Mutating a nanobody against a plasmid stabilization protein

The target was a plasmid stabilization protein from bacteria of the candidate phyla.

Target sequence: MQIRYHKNFEKHFRLLPEKLKQKTKFIIARFIQEPTHSSLRNHPLTGRLKGKRAISVTGNLRIIFEEYNNYVIVLMLDIGTHNQIY

Starting nanobody, numbered sequentially along the chain: QVQLQESGGGLVQPGGSLRLSCAASGSISSNSVVGWYRQAPGKQREPVAISFSRGDTAYAEPVKGRFTISRDNAQNKVYLQMNSLKPEDTAVYYCWLADLPRFENSWGQGTQVTVSS

Backbone model:
């Protein structure tokens, strides 16, 4: 697995409260261990975001990403709440 | 396939310190993610500390400021310094390593830490 972070992800991550930064890092560690783990609620997106996927950090905070070749390559595109992303 | 072996667990009094070590059978590269997890009786295994390939770290809230993860890639070792230990820290501690390029995860067998007077 090669994980790359888009500048939008990094920008919005830096703006998170510290508690949410730590939670996000633990979610990324779980994603590395098992990207399809049920607790991540990993699912495809539709509409304008078709071709992208989401995982949950909290009930409202999500990471938007793309994966290629069964998670060999992962691009972390953005992080934000439902209202910030959609 | 990297194999992991933990050591340094044991019985310690509240307020004491322990240093856990994790020896890897193969190379720990700068591209590896390493971490410590723990499992208390009747609880799920939970993250304690993670050291990411980019050098940033994460700590669980109950251990922040008391525990420090470090790594020695030249010696193929990962450490957890545990200070100001509390009875609530009693658990089996597991070392975890992910080799991201190979997408391989390795877990150690665990080492028991018991904090009791």
């Amino acid at each position: 697995m090669q994980i790359r972070y888009h500048k939008n992800f990094e920008k919005h991550f830096r703006l998170l409260p510290e508690k949410l930064k730590q939670k996000t890092k633990f979610i990324i560690a779980r994603f590395i261990q098992e990207p399809t783990h049920s607790s991540l609620r990993n699912h495809p997106l539709t509409g304008r975001l078709k071709g992208k996927r989401a995982i949950s950090v909290t009930g409202n905070l999500r990471i938007i990403f793309e994966e290629y070749n069964n998670y060999v390559i992962v691009l972390m595109l953005d992080i934000g709440t439902h209202n910030q992303i959609y | 396939q990297v194999q992991l072996q933990e050591s340094g667990g044991g019985l310690v009094q509240p307020g004491g310190s322990l240093r856990l070590s994790c020896a890897a059978s193969g190379s720990i590269s700068s591209n590896s993610v390493v971490g410590w997890y723990r499992q208390a009786p009747g609880k799920q295994r939970e993250p304690v500390a993670i050291s990411f390939s980019r050098g940033d770290t994460a700590y669980a809230e109950p251990v922040k400021g008391r525990f420090t993860i470090s790594r020695d890639n030249a010696q193929n070792k990962v450490y957890l310094q545990m200070n100001s230990l509390k009875p609530e820290d009693t658990a089996v501690y597991y070392c975890w390593l992910a080799d991201l390029p190979r997408f391989e995860n390795s877990w150690g067998q665990g080492t028991q830490v018991t904090v009791s007077s």

Every structure here, and every gain, loss or lack of change in binding, was computed rather than measured.

The first mutant, Pro101Leu/Asn105Gln, had much weaker predicted binding than the starting design. In the nanobody's CDR3 loop, Pro101 had only grazed target Met1, and Asn105 target Ile32 and Gln33. The mutant could not be placed reliably on the target, and either mutation might have been responsible.

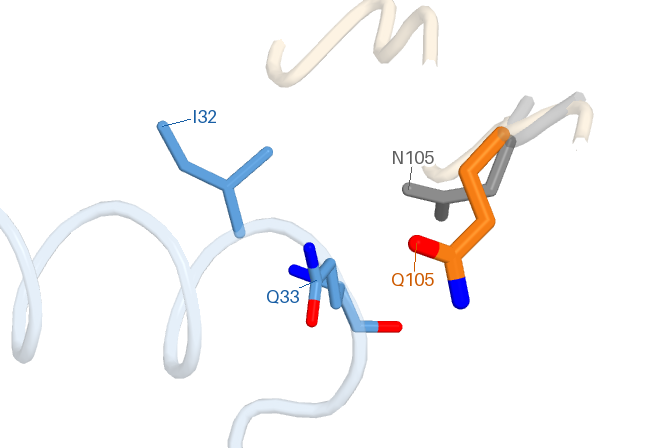
Asn105Gln overlaid on the earlier pose, with the old side chain gray, the new one orange and target Ile32 and Gln33 blue. These views use one predicted model apiece and draw its polar contacts as dashes; the text follows the consensus of the predictions, so the two can differ.

Asn105Gln alone also greatly reduced predicted binding. Glutamine keeps asparagine's amide and adds a methylene, yet this was enough to leave the binding pose uncertain. The faint original contacts did not explain such sensitivity.

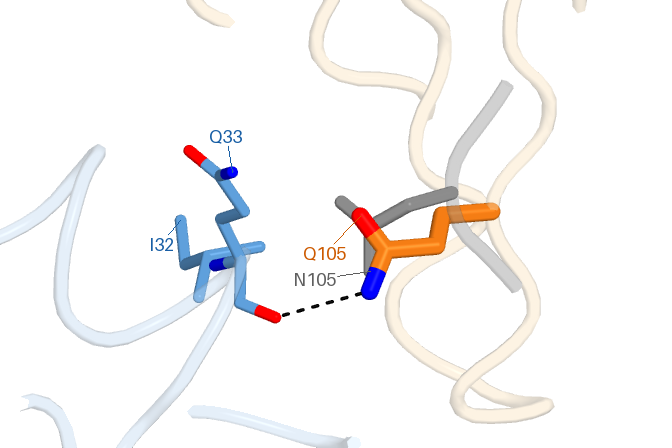
Asn105Gln near target Ile32 and Gln33.

Phe103Arg improved predicted binding and became the running best. In CDR3, phenylalanine had rested against target Met1 and Pro35. Arginine kept the Met1 contact and hydrogen-bonded to the backbone of target Asn70, while nanobody Asn105 gained a hydrogen bond to the backbone of target Gln33. A long side chain ending in hydrogen-bond donors probably suited this spot because it could reach a loop carbonyl.

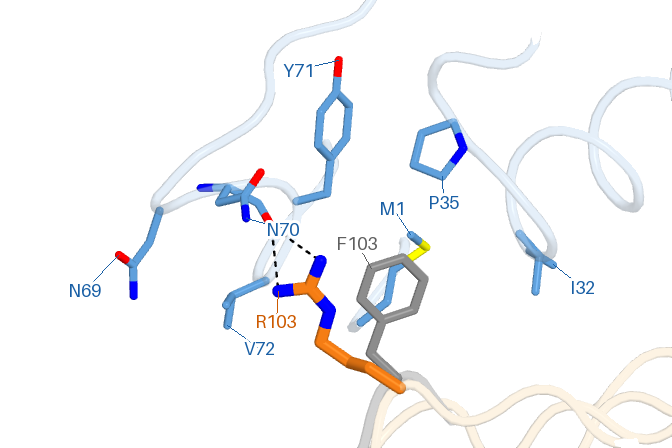
Phe103Arg with target Met1, Pro35, Asn70 and nearby residues.

Ser29Thr left predicted binding essentially unchanged, so the Phe103Arg design remained the running best. Neither serine nor threonine at this CDR1 position made lasting contact with the target.

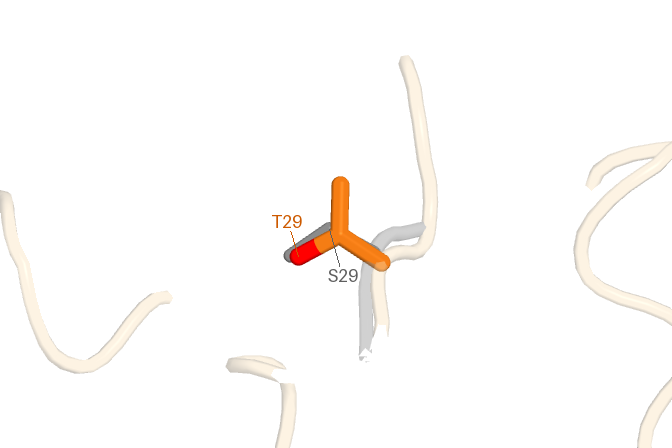
Ser29Thr, with no target residue close enough to draw.

With Asn105Leu, predicted binding was much weaker. Asn105 had lain against target Gln33 and hydrogen-bonded to its backbone. Leucine is similar in size but has no polar group, which may explain why no dependable pose emerged.

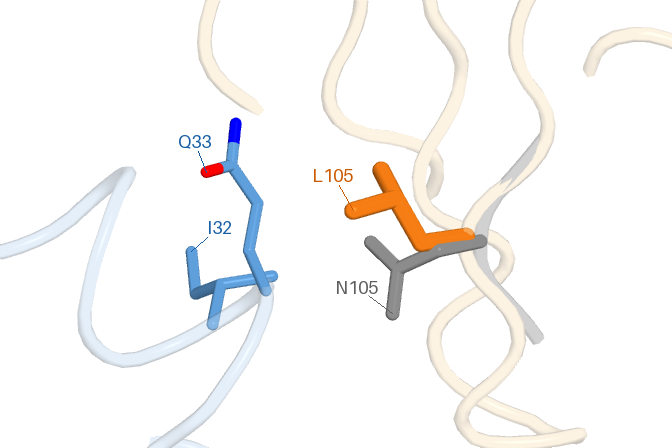
Asn105Leu overlaid on the earlier pose, near target Ile32 and Gln33.

Arg54Ser/Arg103Phe was predicted to impair binding severely and gave no reliable pose. Restoring phenylalanine removed the side chain that bonded to target Asn70. Arg54, in CDR2, had formed a salt bridge with target Glu10 in the starting design, but only brushed Tyr5 and Glu10 in the running best. Its share of the loss was not isolated.

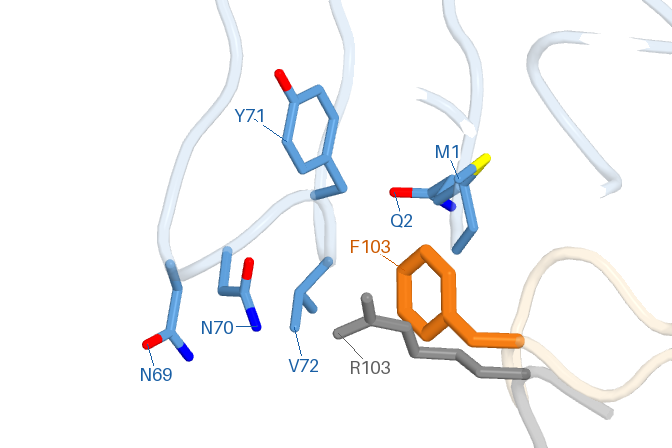
Arg103Phe overlaid on the earlier pose, near target Met1, Asn70 and Val72.

Thr57Pro/Ala58Thr reduced predicted binding. In CDR2, the backbone of Thr57 had hydrogen-bonded to target Lys25, whereas proline made no lasting contact. Thr58 added target Gln22 to alanine's contacts with Lys25 and Phe26. However, the nanobody lost the salt bridge from Asp56 to Lys25 and the hydrogen bonds from Tyr59 to Gln22 and Asn105 to Gln33. Proline's rigid backbone or threonine's added bulk may have displaced this stretch.

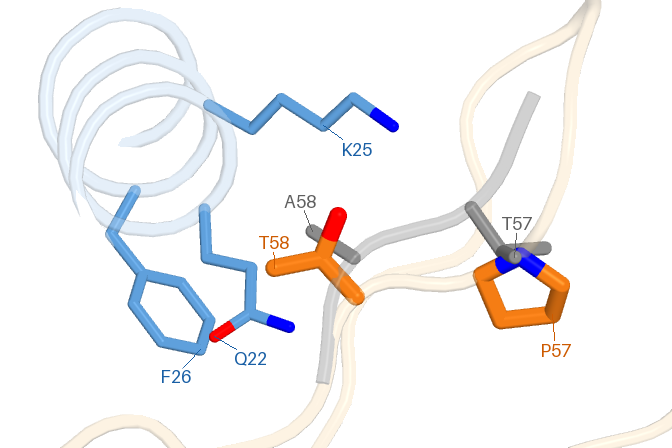
Thr57Pro/Ala58Thr with target Gln22, Lys25 and Phe26.

Predicted binding fell sharply with Trp96Tyr, and the pose became uncertain. At the base of CDR3, tryptophan had covered target Ala29, Ile32 and Gln33 on a helix. Tyrosine is also aromatic, but its smaller ring probably could not span that patch.

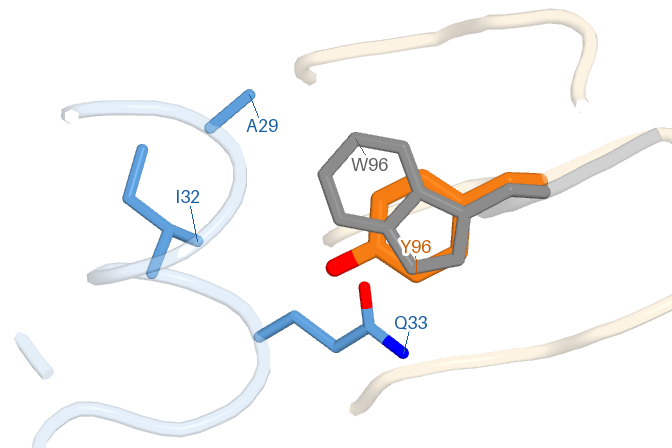
Trp96Tyr with target Ala29, Ile32 and Gln33.

Arg103His/Asn105Lys made predicted binding much weaker. Histidine touched target Met1 and hydrogen-bonded to its backbone, but lacked arginine's bond to Asn70. Lysine retained the bond to the backbone of target Gln33, while nanobody Trp96 lost contact with target Ala29. Keeping hydrogen bonds at both positions was not enough, though neither mutation could be singled out.

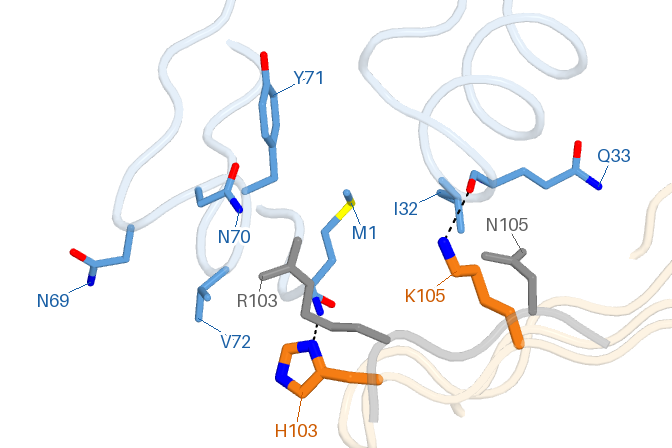
Arg103His/Asn105Lys with target Met1, Gln33, Asn70 and nearby residues.

Phe52Met was predicted to impair binding greatly. The CDR2 phenylalanine had lain against target Lys25, whereas methionine touched Ile28. Nanobody Ile50 gained contact with Lys25 and Arg103 with target Val72, but framework Ala60 left target Phe26. A flat ring may have supported lysine's hydrocarbon stem better than a flexible chain could.

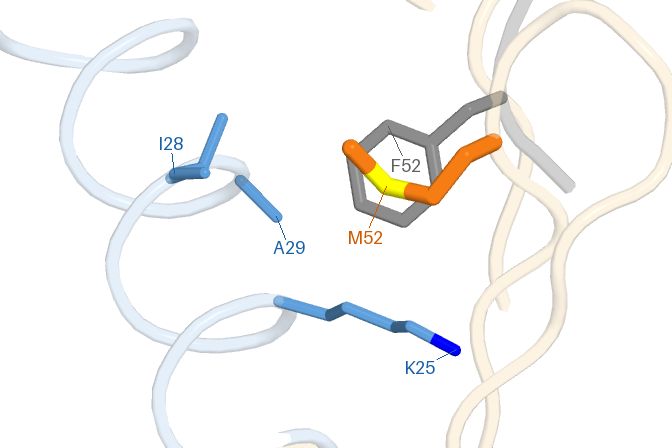
Phe52Met with target Lys25, Ile28 and Ala29.

For Ala98Phe, predicted binding was greatly reduced. This CDR3 alanine had scarcely reached target Ile32. Phenylalanine pressed against Ile32 and Gln33, and nanobody Phe52 gained contact with target Ala29. But Trp96 lost Ala29 and Ile32, and Asn105 lost its hydrogen bond to Gln33. The new ring seemed to compete for surface that its neighbors already used.

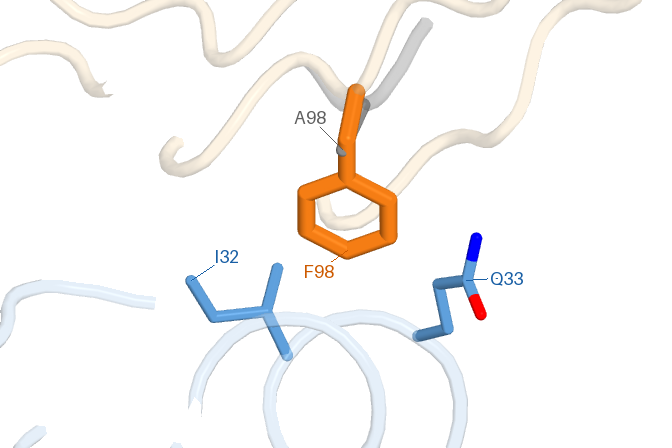
Ala98Phe with target Ile32 and Gln33.

Gly55Asp/Asn105Gln gave stronger predicted binding and became the running best, with Arg103 retained. Neither glycine nor aspartate at CDR2 position 55 had lasting target contact, and Gln105 kept the bond to the backbone of target Gln33. Nanobody Phe52 gained contact with target Ala29, while Arg103 left Met1. These shifts did not clearly explain the gain. Asn105Gln had been harmful in the starting design, so its effect apparently depended on Arg103, Asp55 or both.

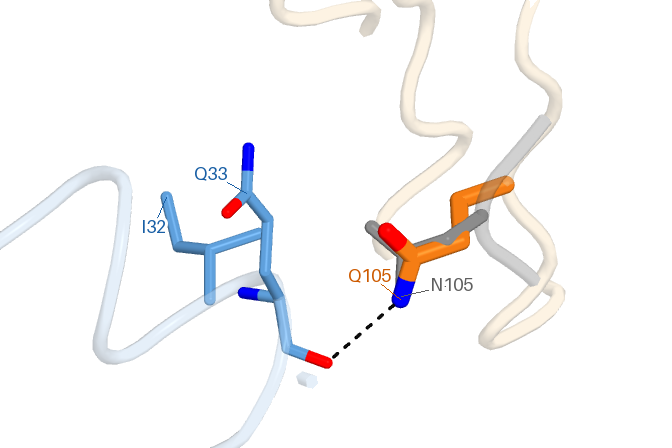
Asn105Gln with target Ile32 and Gln33.

Phe52Leu/Gln105Leu had far weaker predicted binding than this new running best, with no trustworthy pose. It removed both the ring lying across target Lys25, Ile28 and Ala29 and the amide bonded to Gln33. Aliphatic replacements had already fared poorly at each position, so both mutations may have contributed.

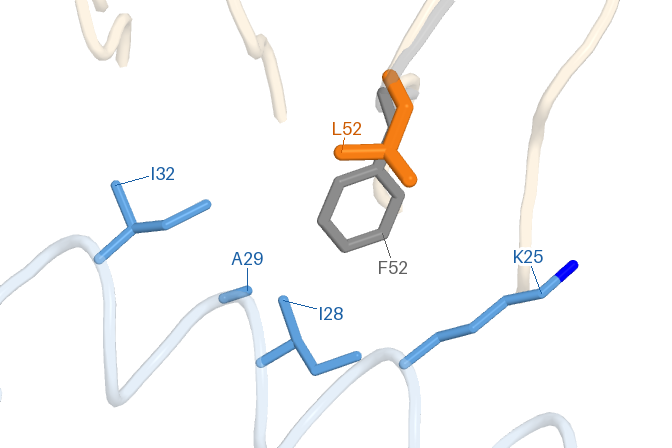
Phe52Leu overlaid on the earlier pose, near target Lys25, Ile28, Ala29 and Ile32.

Tyr59Thr/Arg103Trp greatly reduced predicted binding and left the pose unresolved. Tyr59, in CDR2, had bonded to target Gln22 through its own backbone, which threonine could in principle also do. Arg103 had bonded to target Asn70 and rested against Val72, an arrangement that a bulky, rigid tryptophan might not reproduce. The two effects were not separated.

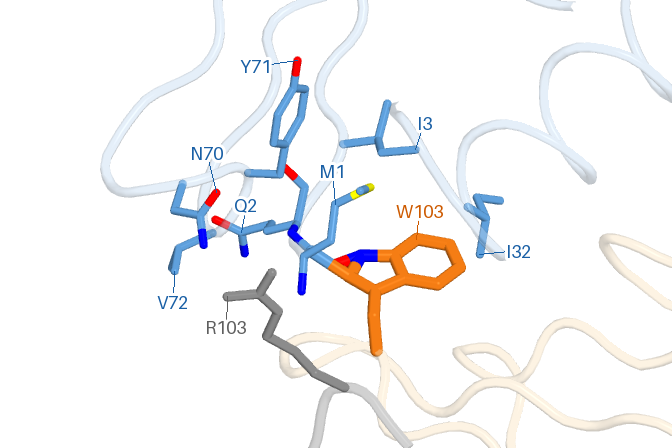
Arg103Trp with target Met1, Asn70, Val72 and nearby residues.

Ser29Thr/Asn31Phe made no appreciable difference to predicted binding and was not carried forward. Both CDR1 positions lacked steady target contact before and after, so the added aromatic ring apparently had no partner.

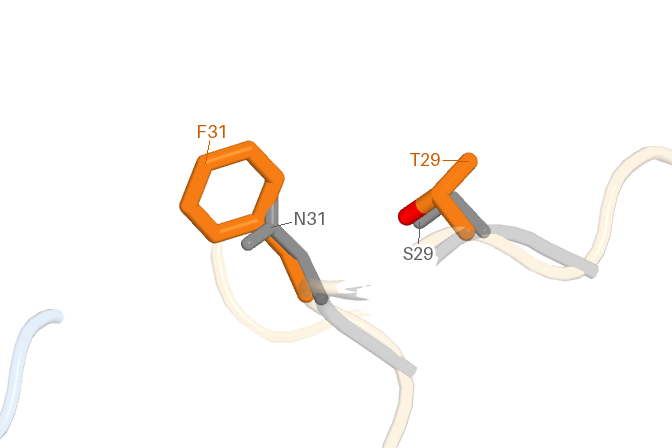
Ser29Thr/Asn31Phe, with no target residue close enough to draw.

With Tyr59Leu/Trp96Met, predicted binding was much weaker and the nanobody could not be placed reliably. Leucine still had the backbone groups with which Tyr59 had bonded to target Gln22, but methionine lacked tryptophan's broad face for covering Ala29, Ile32 and Gln33. The earlier Trp96Tyr result made position 96 a plausible cause, without proving it.

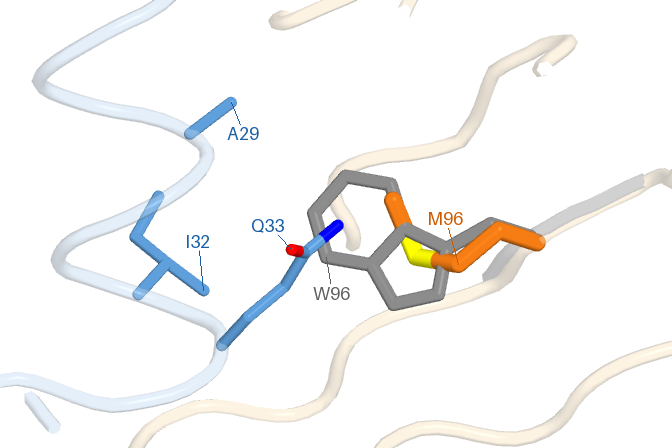
Trp96Met overlaid on the earlier pose, near target Ala29, Ile32 and Gln33.

Ile50Phe was predicted to impair binding severely. At this CDR2 position, phenylalanine touched target Phe26 and Ala29 just as isoleucine had, but nanobody Trp96 lost contact with Ala29. The larger ring may have crowded a space that isoleucine already filled.

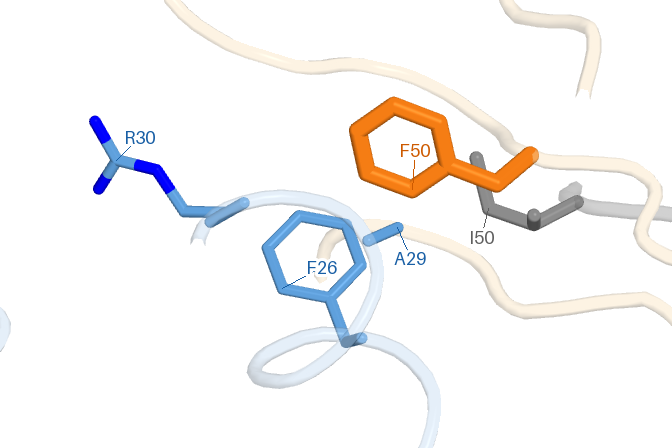
Ile50Phe with target Phe26, Ala29 and Arg30.

Predicted binding was greatly reduced by Trp96Tyr/Pro101Tyr. Tyr96 touched target Gln33 but lost tryptophan's contacts with Ala29 and Ile32, supporting the idea that the smaller ring covered too little. Tyr101 made no lasting contact, where proline had skimmed target Met1.

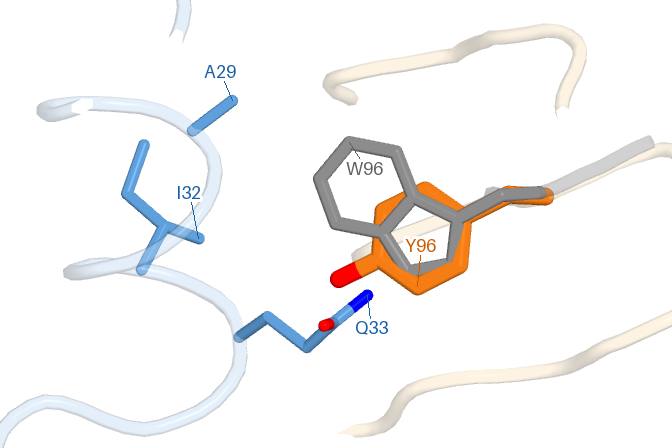
Trp96Tyr with target Ala29, Ile32 and Gln33.

Tyr59Ser left predicted binding about the same and was not kept. Serine preserved the backbone hydrogen bond to target Gln22, suggesting that the tyrosine ring was dispensable. Nanobody Gln105 gained a bond to the backbone of target Ile32, while framework Lys64 lost its salt bridge with target Glu18.

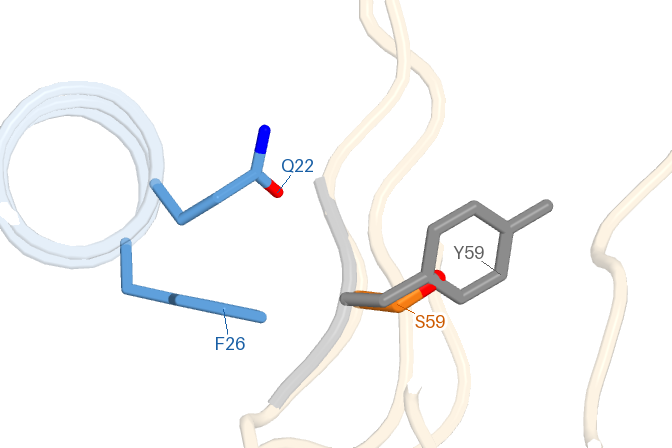
Tyr59Ser with target Gln22 and Phe26.

The best design overall was Gly55Asp/Phe103Arg/Asn105Gln, with much stronger predicted binding than the starting nanobody and a confidently modelled interface.

Final sequence: QVQLQESGGGLVQPGGSLRLSCAASGSISSNSVVGWYRQAPGKQREPVAISFSRDDTAYAEPVKGRFTISRDNAQNKVYLQMNSLKPEDTAVYYCWLADLPRREQSWGQGTQVTVSS

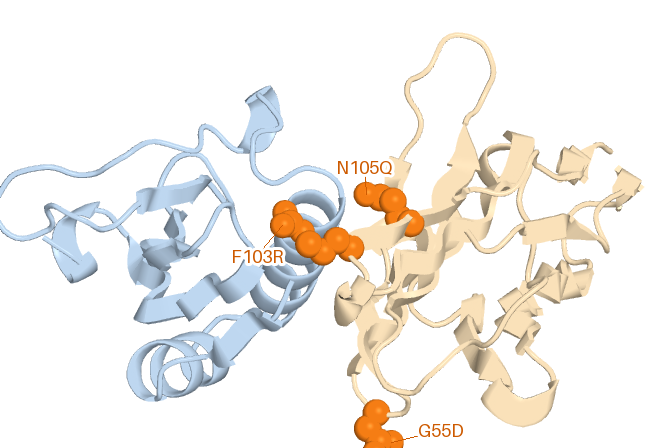
The final complex, with the target pale blue, the nanobody pale orange and the side chains that differ from the start as orange spheres.

Against this target, the predictions favored closely fitted hydrophobic side chains along the helical surface from Lys25 to Gln33. Nanobody Trp96 covered target Ala29, Ile32 and Gln33, Phe52 lay across Lys25, Ile28 and Ala29, and the more compact Ile50 met Phe26 and Ala29. Nanobody Pro47, Ala58 and Ala60 also surrounded target Phe26, while Tyr37 and Trp107 met Gln33 and Leu100 contacted Met1 and Ile32, although none of these was tested alone.

Around that core, the predictions favored polar groups that reached the target's backbone: arginine at nanobody position 103 for target Asn70, and an amide at 105 for Gln33. Glutamine was favored there only in the company of Arg103 and Asp55. The best design also kept the salt bridge from Asp56 to target Lys25 and the backbone hydrogen bonds from positions 57 and 59 to Lys25 and Gln22.

The predictions argued against replacing the rings of nanobody Trp96 and Phe52, putting phenylalanine at 50 or 98, using leucine at 105, or combining proline at 57 with threonine at 58. The CDR1 mutations at 29 and 31, and serine at 59, were tolerated but offered no predicted gain.